The target is a phage associated protein from Cellulomonas.

Target sequence: MVILGDAIAAELPGLRAEAEARMRDTCAVRRVTGTATDAAGNVTPTLSEPVYGPGLAPHAGKCRVQATAAQEQTASLAEHTMTLQRYTVHVPVAAFEPAVGDVITIVDAVDDEHLAGRTFRVVALLHKSQATAYRLGVQEVTR

Starting antibody Fv, numbered sequentially along each chain: VH: EVQLVESGGGLVQPGGSLRLSCAASGFTFSDALMSWVRQAPGKGPEWVANIYKSSSAIHYVDSVKGRFTISRDNAKNSLYLQMNSLRAEDTAVYYCARVDALYFYFDYWGQGTLVTVSS VL: DIQMTQSPSSLSASVGDRVTVTCRASEFILDHLNWYQQKPGKAPKVLIYAATTLHSGVPSRFSGSGSGTDFTLTISSLQPEDFATYYCQQSFGTSYTFGQGTKLEIK

The predicted pose of the binder on its target:
């Protein structure tokens, strides 16, 4: 007798391959490594070289940038905030170890080309155990 | 070797039109974000427009909106700028430039073509 | 539009001097700040991108610093070929604006 959890685990490799096939966009992810203080006393982040992105094997920064659905915005409210997230970035499972605060620059977005060059901060990790893709809730960086 | 060669500059009267061309070689043009940047005599550079790979996204500096049209022909590796309703303040050297894919700076510039708008 | 303000507008210096040029953005631009050198009759040439990263082939006497709104280009020991005009440029938004330039002249 196959229990439901075992049936999902057996299908995961195929479902992950299907999710990756839909990742037609490209992004670069950089990690906050510290802070710097400008002349006015404002504290700003300093960033690593890309930990995920073009020129980095095996995925070369492939991703899917997607407008946040209304149901996903409701699920984010379970974290006790009323934050609206305009976009979700999907990356392959185990592509890198995502963290809240990571900075994502969109290199290319096939369906939304105007996003190229725009920079986002990871504000939520939305994926669960046995995920078919890592799902990152992002907000555009303005400060 | 990356090469960007602009052409089509010249002398034109106010209210006139001009079409600039840029021939690209040495890279996969259809994968590149491309831009026009101009520089008036004695002034710093001014970004004019950019155009994304499939021409689905285009941005202009406010001063040229409605008068200038950026376009590309990926089969011919060519970038264009159609300039209508030209004004004296449009007088500049116009550069074709490629935008870096990772960090979005202007990594290659052509030699420029001079546009002079004068009565 | 994000306005970029350079200081000083012009600077006189001697070969061997340490030179510093500043650039201030009107809005937060993270580290999306690029520096260009331009010599008369030539197109600008990128020196530094992402505020601090030297472009390939640029001499190590050039360095950049800053994040957020305030940025600095430094030439540690000025050479004769460094007399030029320097521009900063932001690539944070969908419009790419340049500073007005700093002209570096031989004293």
């Amino acid at each position: 007798m196959v229990i439901l959890g075992d049936a999902i685990a057996a299908e995961l490799p195929g479902l992950r391959a299907e999710a990756e096939a839909r990742m037609r966009d490209t992004c670069a992810v950089r990690r906050v490594t510290g802070t710097a203080t400008d002349a006015a006393g404002n504290v700003t982040p300093t960033l690593s070289e890309p930990v995920y992105g073009p020129g980095l094997a095996p995925h070369a920064g492939k991703c899917r940038v997607q407008a946040t659905a209304a149901q996903e915005q409701t699920a984010s409210l379970a974290e006790h905030t009323m934050t609206l997230q305009r976009y979700t970035v999907h990356v392959p499972v185990a592509a890198f170890e995502p963290a809240v605060g990571d900075v994502i620059t969109i290199v290319d977005a096939v369906d939304d080309e105007h996003l190229a060059g725009r920079t986002f901060r990871v504000v939520a990790l939305l994926h669960k155990s046995q995920a078919t893709a890592y799902r990152l809730g992002v907000q555009e960086v303005t400060r | 070797e990356v090469q960007l060669v602009e052409s089509g500059g010249g002398l034109v009267q106010p209210g006139g039109s001009l079409r600039l061309s840029c021939a690209a070689s040495g890279f996969t043009f259809s994968d590149a974000l491309m831009s026009w940047v101009r520089q008036a005599p004695g002034k710093g550079p001014e970004w004019v427009a950019n155009i994304y790979k499939s021409s689905s996204a285009i941005h202009y500096v406010d001063s040229v909106k409605g008068r200038f049209t950026i376009s590309r022909d990926n089969a011919k590796n060519s970038l264009y700028l159609q300039m209508n309703s030209l004004r004296a303040e449009d007088t500049a050297v116009y550069y074709c430039a490629r935008v870096d894919a990772l960090y979005f700076y202007f990594d290659y510039w052509g030699q420029g073509t001079l546009v002079t708008v004068s009565s | 539009d994000i306005q970029m303000t350079q200081s000083p507008s012009s600077l006189s210096a001697s070969v061997g001097d340490r030179v510093t040029v500043t650039c201030r953005a009107s809005e937060f631009i993270l580290d999306h700040l690029n520096w260009y050198q331009q010599k008369p009759g030539k197109a600008p040439k990128v020196l530094i991108y992402a505020a601090t990263t030297l472009h390939s082939g640029v001499p190590s006497r050039f360095s950049g610093s800053g994040s957020g709104t305030d940025f600095t280009l430094t030439i540690s020991s000025l050479q004769p070929e460094d007399f030029a005009t320097y521009y900063c440029q932001q690539s944070f938004g969908t419009s790419y604006t340049f500073g007005q330039g700093t002209k570096l002249e031989i004293k």

All structures and shifts in binding below are computed, and none has been checked by measurement.

The first candidate is heavy A101I/Y103A. Heavy Ala101 grazes the target's Val107, while heavy Tyr103 hydrogen-bonds to its Glu49. The predicted verdict is detrimental, and the starting design remains the template. The variant cannot be placed reliably on the target. Alanine gives up the hydrogen bond and isoleucine may crowd the loop, but their effects can't be separated.

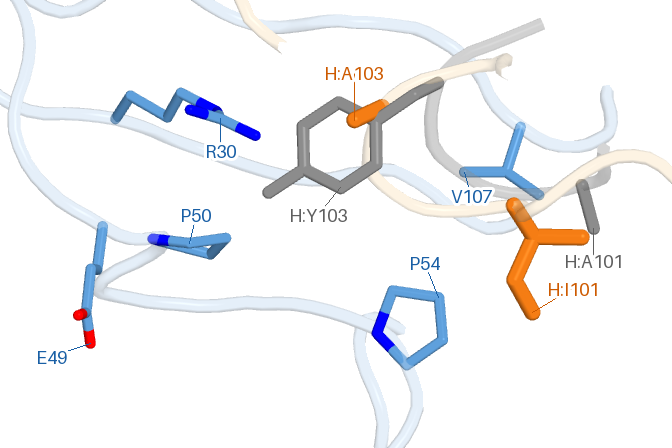
Heavy A101I/Y103A near target Arg30, Glu49, Pro50, Pro54 and Val107, with old side chains in gray, new ones in orange and target residues in blue. Each close-up shows one of several predicted models, with close polar atoms joined by dashes; the text follows the consensus of the predictions, so the two can differ.

Next is heavy K53R with light F28R. Heavy Lys53 forms a salt bridge with target Asp108, and light Phe28 rests against target Thr44, Val141 and Arg143. Introduce both and what you get is a predicted decline in binding, with no dependable pose. Lysine to arginine preserves the charge, so suspicion falls more on light 28, where a positive side chain replaces a ring beside the target's own arginine.

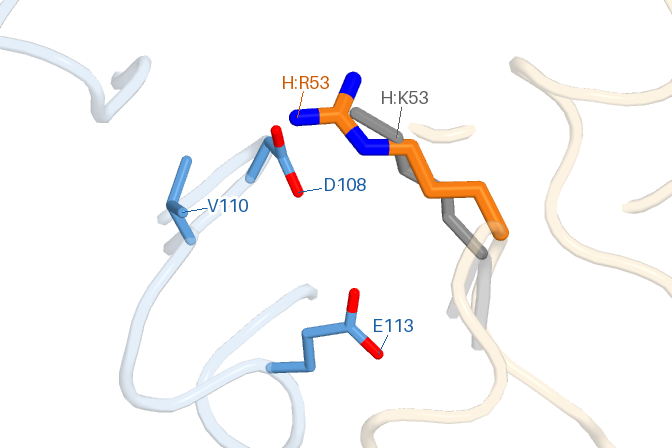
Heavy K53R laid onto the template's pose, near target Asp108, Val110 and Glu113.

Heavy A101D/F104G alters the alanine that brushes target Val107 and a phenylalanine that lies against target Thr105, Ala116 and Gly117. The pair is predicted to be unfavorable for binding. No clear binding mode emerges. Glycine removes a broad nonpolar surface and aspartate brings charge toward a valine, either of which could be costly.

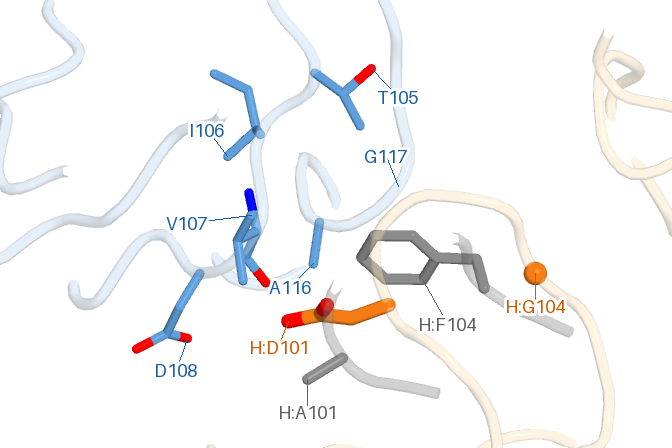
Heavy A101D/F104G laid onto the template's pose, near target Thr105, Val107, Asp108, Ala116 and Gly117.

Light T94H replaces a threonine that has no consistent contact with the target. Predicted affinity improves, and this candidate becomes the template. The histidine just reaches target His114, Ala116 and Arg118, while heavy Tyr52 and the backbone of heavy Ser54 lose their contacts with target Glu113. The longer side chain may help by extending the interface, though such faint contacts are only a partial explanation.

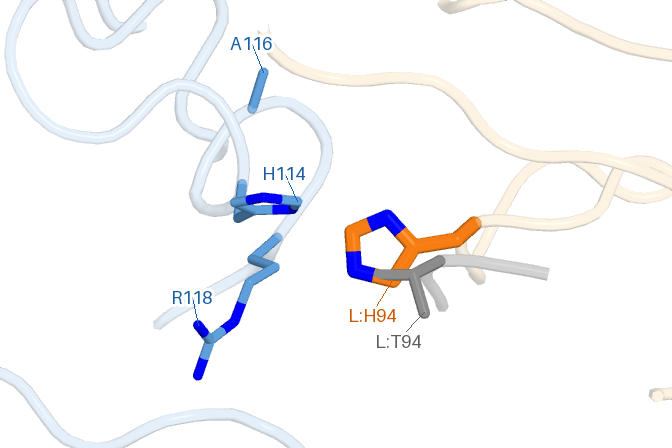
Light T94H beside target His114, Ala116 and Arg118.

Now comes heavy S54D with light H32L. The side chain of heavy Ser54 still hydrogen-bonds to target Glu113, and light His32 skims target Thr105 and Thr119. The computed verdict is strongly detrimental, and the pose becomes uncertain. Aspartate would turn a hydrogen bond into repulsion between two acids, although the loss of the histidine may also contribute.

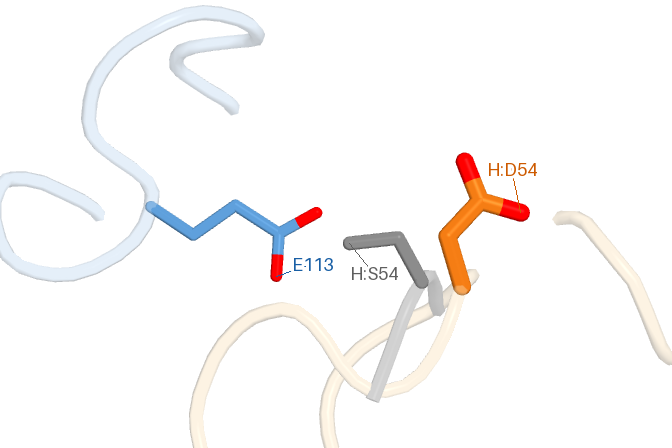
Heavy S54D laid onto the template's pose, beside target Glu113.

Heavy S55L/Y103I changes a serine with no regular target partner and the tyrosine, which in this template leans on target Arg30 and Pro50. Make both changes and you get a large predicted improvement, so both are carried forward. Heavy Leu55 finds no partner either, and heavy Ile103 keeps the tyrosine's contacts.

The differences show up elsewhere. Heavy Ser54 gains a hydrogen bond to target Asp108, and heavy Ser56 bonds to the backbone of target Ala109 and touches Val110. Meanwhile, heavy Tyr52 leaves target Ala116, heavy Ala57 leaves target Glu113, and light Ser67 loses its bond to the backbone of target Pro45. The binder seems to have reseated itself, but neither change can claim the credit alone.

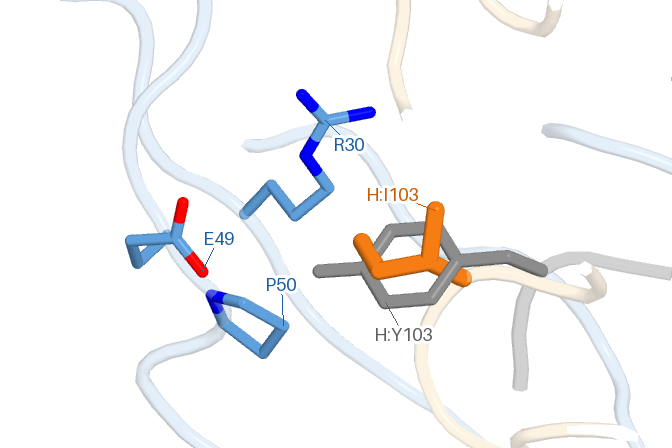
Heavy Y103I near target Arg30, Glu49 and Pro50.

Light L30G removes a leucine nestled against target Pro45 and Leu47. It is predicted to be highly unfavorable for binding, leaving no trustworthy pose. As a single change, it points straight at this position. Glycine probably leaves a hydrophobic patch uncovered, and it may loosen the loop too.

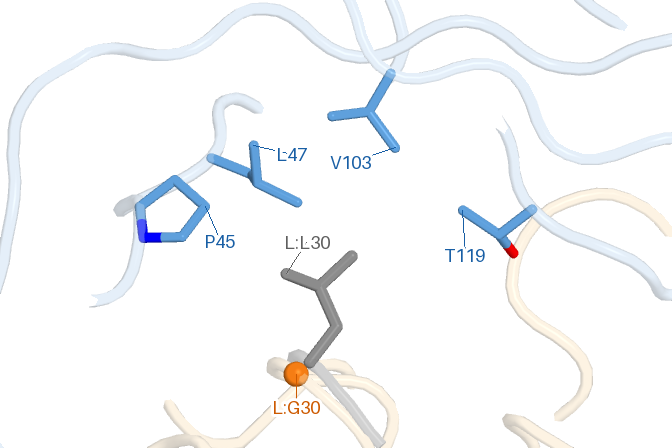
Light L30G laid onto the template's pose, near target Pro45, Leu47, Val103 and Thr119.

Next door, light D31Y replaces the aspartate that forms a salt bridge with target Arg30. Expected affinity falls far below the template's, and the binder's position is unresolved. Tyrosine is bulkier and uncharged, so the likely cost is the lost pairing with the arginine.

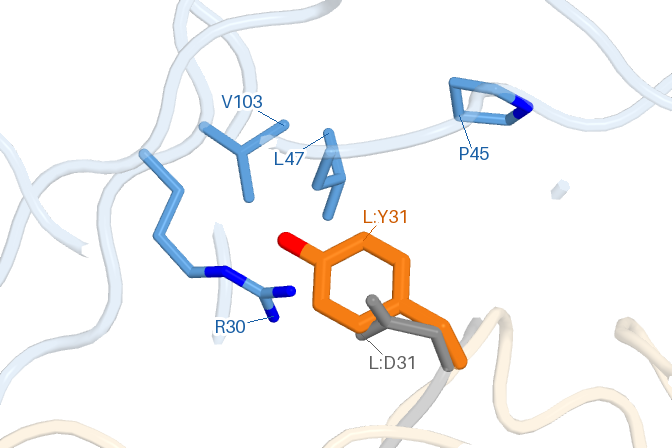
Light D31Y laid onto the template's pose, near target Arg30, Pro45, Leu47 and Val103.

The following candidate combines heavy K53R with light D31Y. Heavy Lys53 no longer holds a stable contact in this template, while light Asp31 pairs with target Arg30. The prediction is severely detrimental, again without a reliable pose. Light D31Y does comparable damage alone, so all we learn about heavy Arg53 is that it offers no rescue.

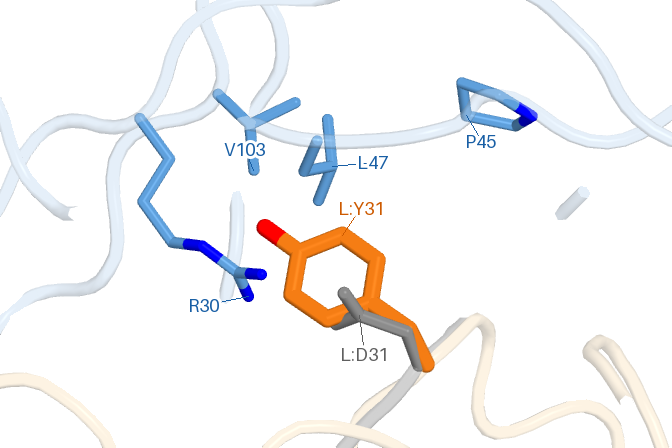
Light D31Y from the paired variant, laid onto the template's pose near target Arg30, Pro45, Leu47 and Val103.

Heavy I103F with light D31I changes two neighbors of target Arg30: the isoleucine that also meets target Pro50, and the salt-bridging aspartate. Put them in and modelled binding drops sharply. The complex has no well-defined arrangement. Isoleucine cannot supply a negative charge any more than tyrosine can, which may be explanation enough, so the phenylalanine's effect remains unknown.

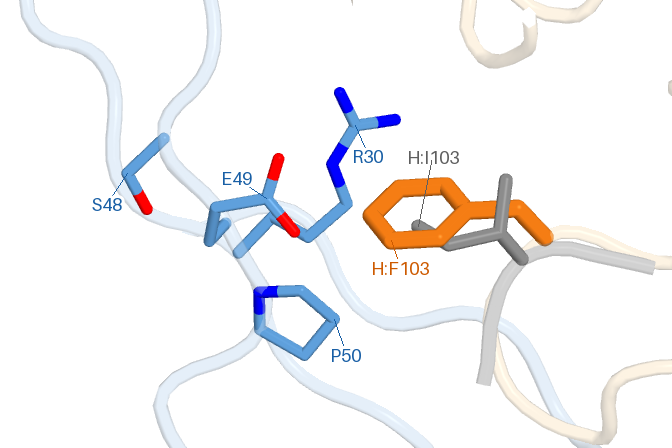
Heavy I103F laid onto the template's pose, near target Arg30, Ser48, Glu49 and Pro50.

Heavy I103W comes with light F92L. Heavy Ile103 sits against target Arg30 and Pro50, and light Phe92 covers target Thr119 and Val141. This combination is predicted to be very unfavorable, and it cannot be positioned with confidence. Tryptophan may be too large where tyrosine and isoleucine both fit, or leucine may cover too little of the surface under the ring.

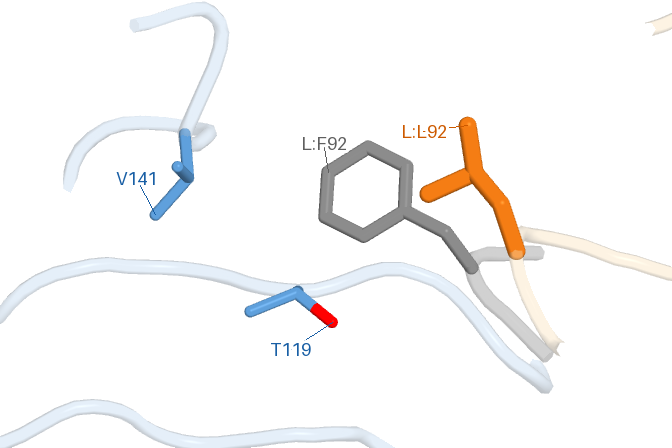
Light F92L laid onto the template's pose, beside target Thr119 and Val141.

Light L33F/S95R changes two residues that make no lasting contact with the target. Computed affinity rises above the template's, and both changes are kept. Neither new side chain engages the target steadily. However, light His94 gains a hydrogen bond to the backbone of target Ala116, while light Tyr49 loses one to target Glu49. An indirect adjustment of the loops is plausible, but the contacts don't show which change is responsible.

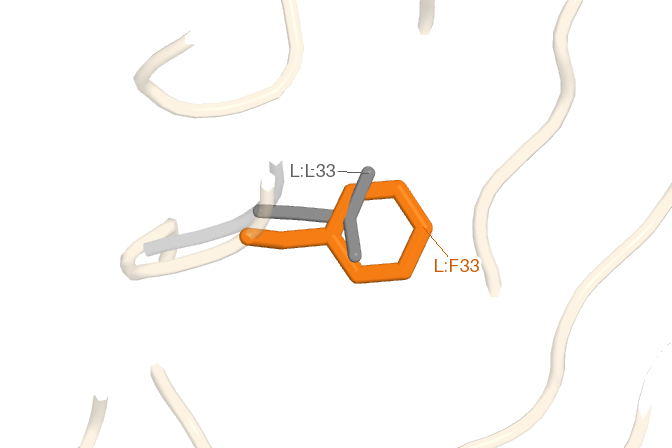
Light L33F, with no target residue close enough to be drawn.

In light F28E/G93S, the outgoing phenylalanine lies against target Val141 and Arg143, and the glycine makes a backbone-to-backbone hydrogen bond with target Gly117. The modelled verdict is heavily detrimental. Light Glu28 only brushes target Thr44, forming no salt bridge with Arg143, and light Ser93 loses the backbone bond. Light Asp31 takes over from light Leu30 against target Leu47, and light His32 slips off target Thr119. Losing both the ring and the backbone bond probably unsettles this side of the interface.

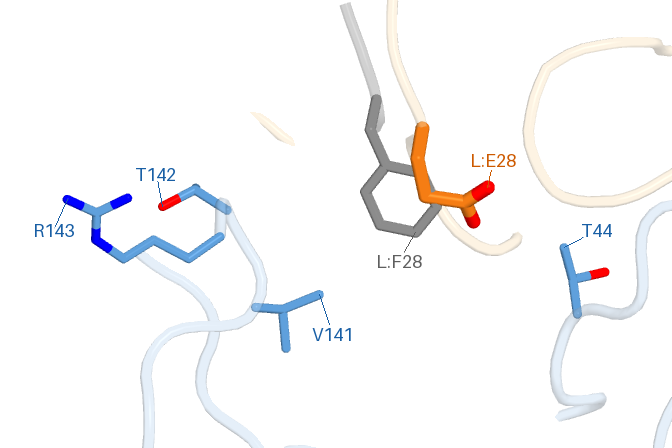
Light F28E near target Thr44, Val141, Thr142 and Arg143.

Light F28N/Y49F replaces the same ring over target Val141 and Arg143, plus a framework tyrosine at the edge of target Glu49. Introduce these and the result is a steep predicted decline. Light Asn28 scarcely reaches target Thr44, and light Phe49 has no firm contact. Light Glu27 and Asp31 come up against target Arg143 and Leu47 respectively, but light Asp70 nears the like-charged target Asp38, and light His94 loses its bond to target Ala116. Arginine, glutamate and asparagine at light 28 all appear in poorer candidates, which suggests a need for nonpolar surface, though none is tested alone.

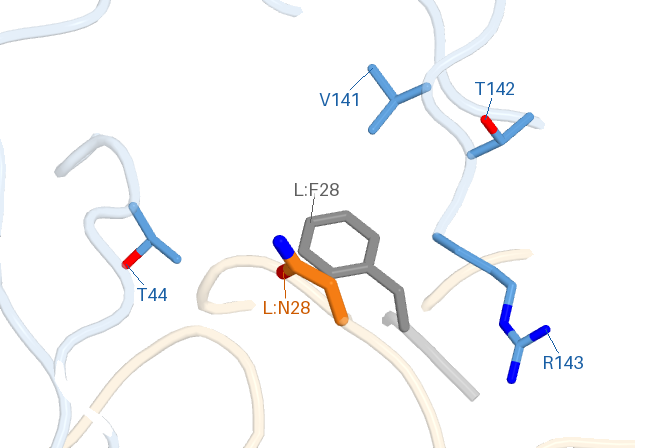
Light F28N near target Thr44, Val141, Thr142 and Arg143.

Heavy L102A is paired with light G93A. Heavy Leu102 spans target Pro50, Gly53, Pro54 and Leu56, and light Gly93 bonds to the backbone of target Gly117. The pair is expected to be strongly unfavorable for binding. Heavy Ala102 retains only Pro50, and light Ala93 loses the bond. Heavy Ser56, heavy Ile103 and light His32 also let go of target Glu113, Arg30 and Thr119 respectively. Shortening the leucine likely sacrifices hydrophobic contact. And since both serine and alanine at light 93 lack the backbone bond, that close approach may require glycine.

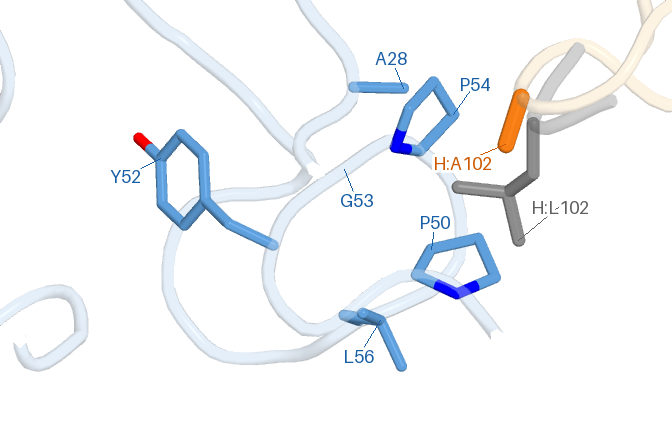
Heavy L102A near target Pro50, Tyr52, Gly53, Pro54 and Leu56.

The best design overall carries heavy S55L/Y103I and light L33F/T94H/S95R. It is predicted to bind far better than the starting design, with a confidently modelled interface.

Final sequence: VH: EVQLVESGGGLVQPGGSLRLSCAASGFTFSDALMSWVRQAPGKGPEWVANIYKSLSAIHYVDSVKGRFTISRDNAKNSLYLQMNSLRAEDTAVYYCARVDALIFYFDYWGQGTLVTVSS VL: DIQMTQSPSSLSASVGDRVTVTCRASEFILDHFNWYQQKPGKAPKVLIYAATTLHSGVPSRFSGSGSGTDFTLTISSLQPEDFATYYCQQSFGHRYTFGQGTKLEIK

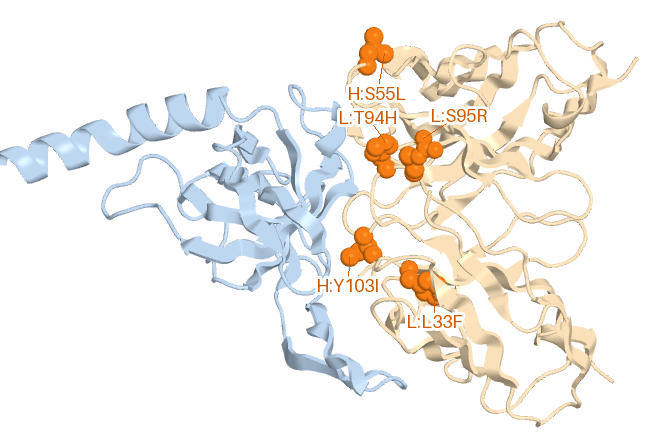
The final complex, with the target in pale blue, the binder in pale orange and the side chains that differ from the start as orange spheres.

So what does this target want? The predictions most clearly favor a hydrophobic side chain at light 30, covering target Pro45 and Leu47, next to an aspartate at light 31 that pairs with target Arg30. With less direct evidence, they favor phenylalanine at light 28 and 92 around target Val141, leucine at heavy 102 along the target loop from Pro50 to Leu56, isoleucine at heavy 103 against target Arg30 and Pro50, and phenylalanine at heavy 104 over target Thr105 and Val107. Glycine at light 93 and histidine at light 94 supply hydrogen bonds to the target backbone at Gly117 and Ala116.

The same predictions argue against trimming those hydrophobic side chains, making light 28 polar, removing the charge at light 31 or adding a side chain at light 93. An acid facing target Glu113 and a very bulky residue at heavy 103 also look risky. The favored route is to preserve the existing anchors and explore around them, since every predicted gain here includes a change at a position that had no steady contact with the target.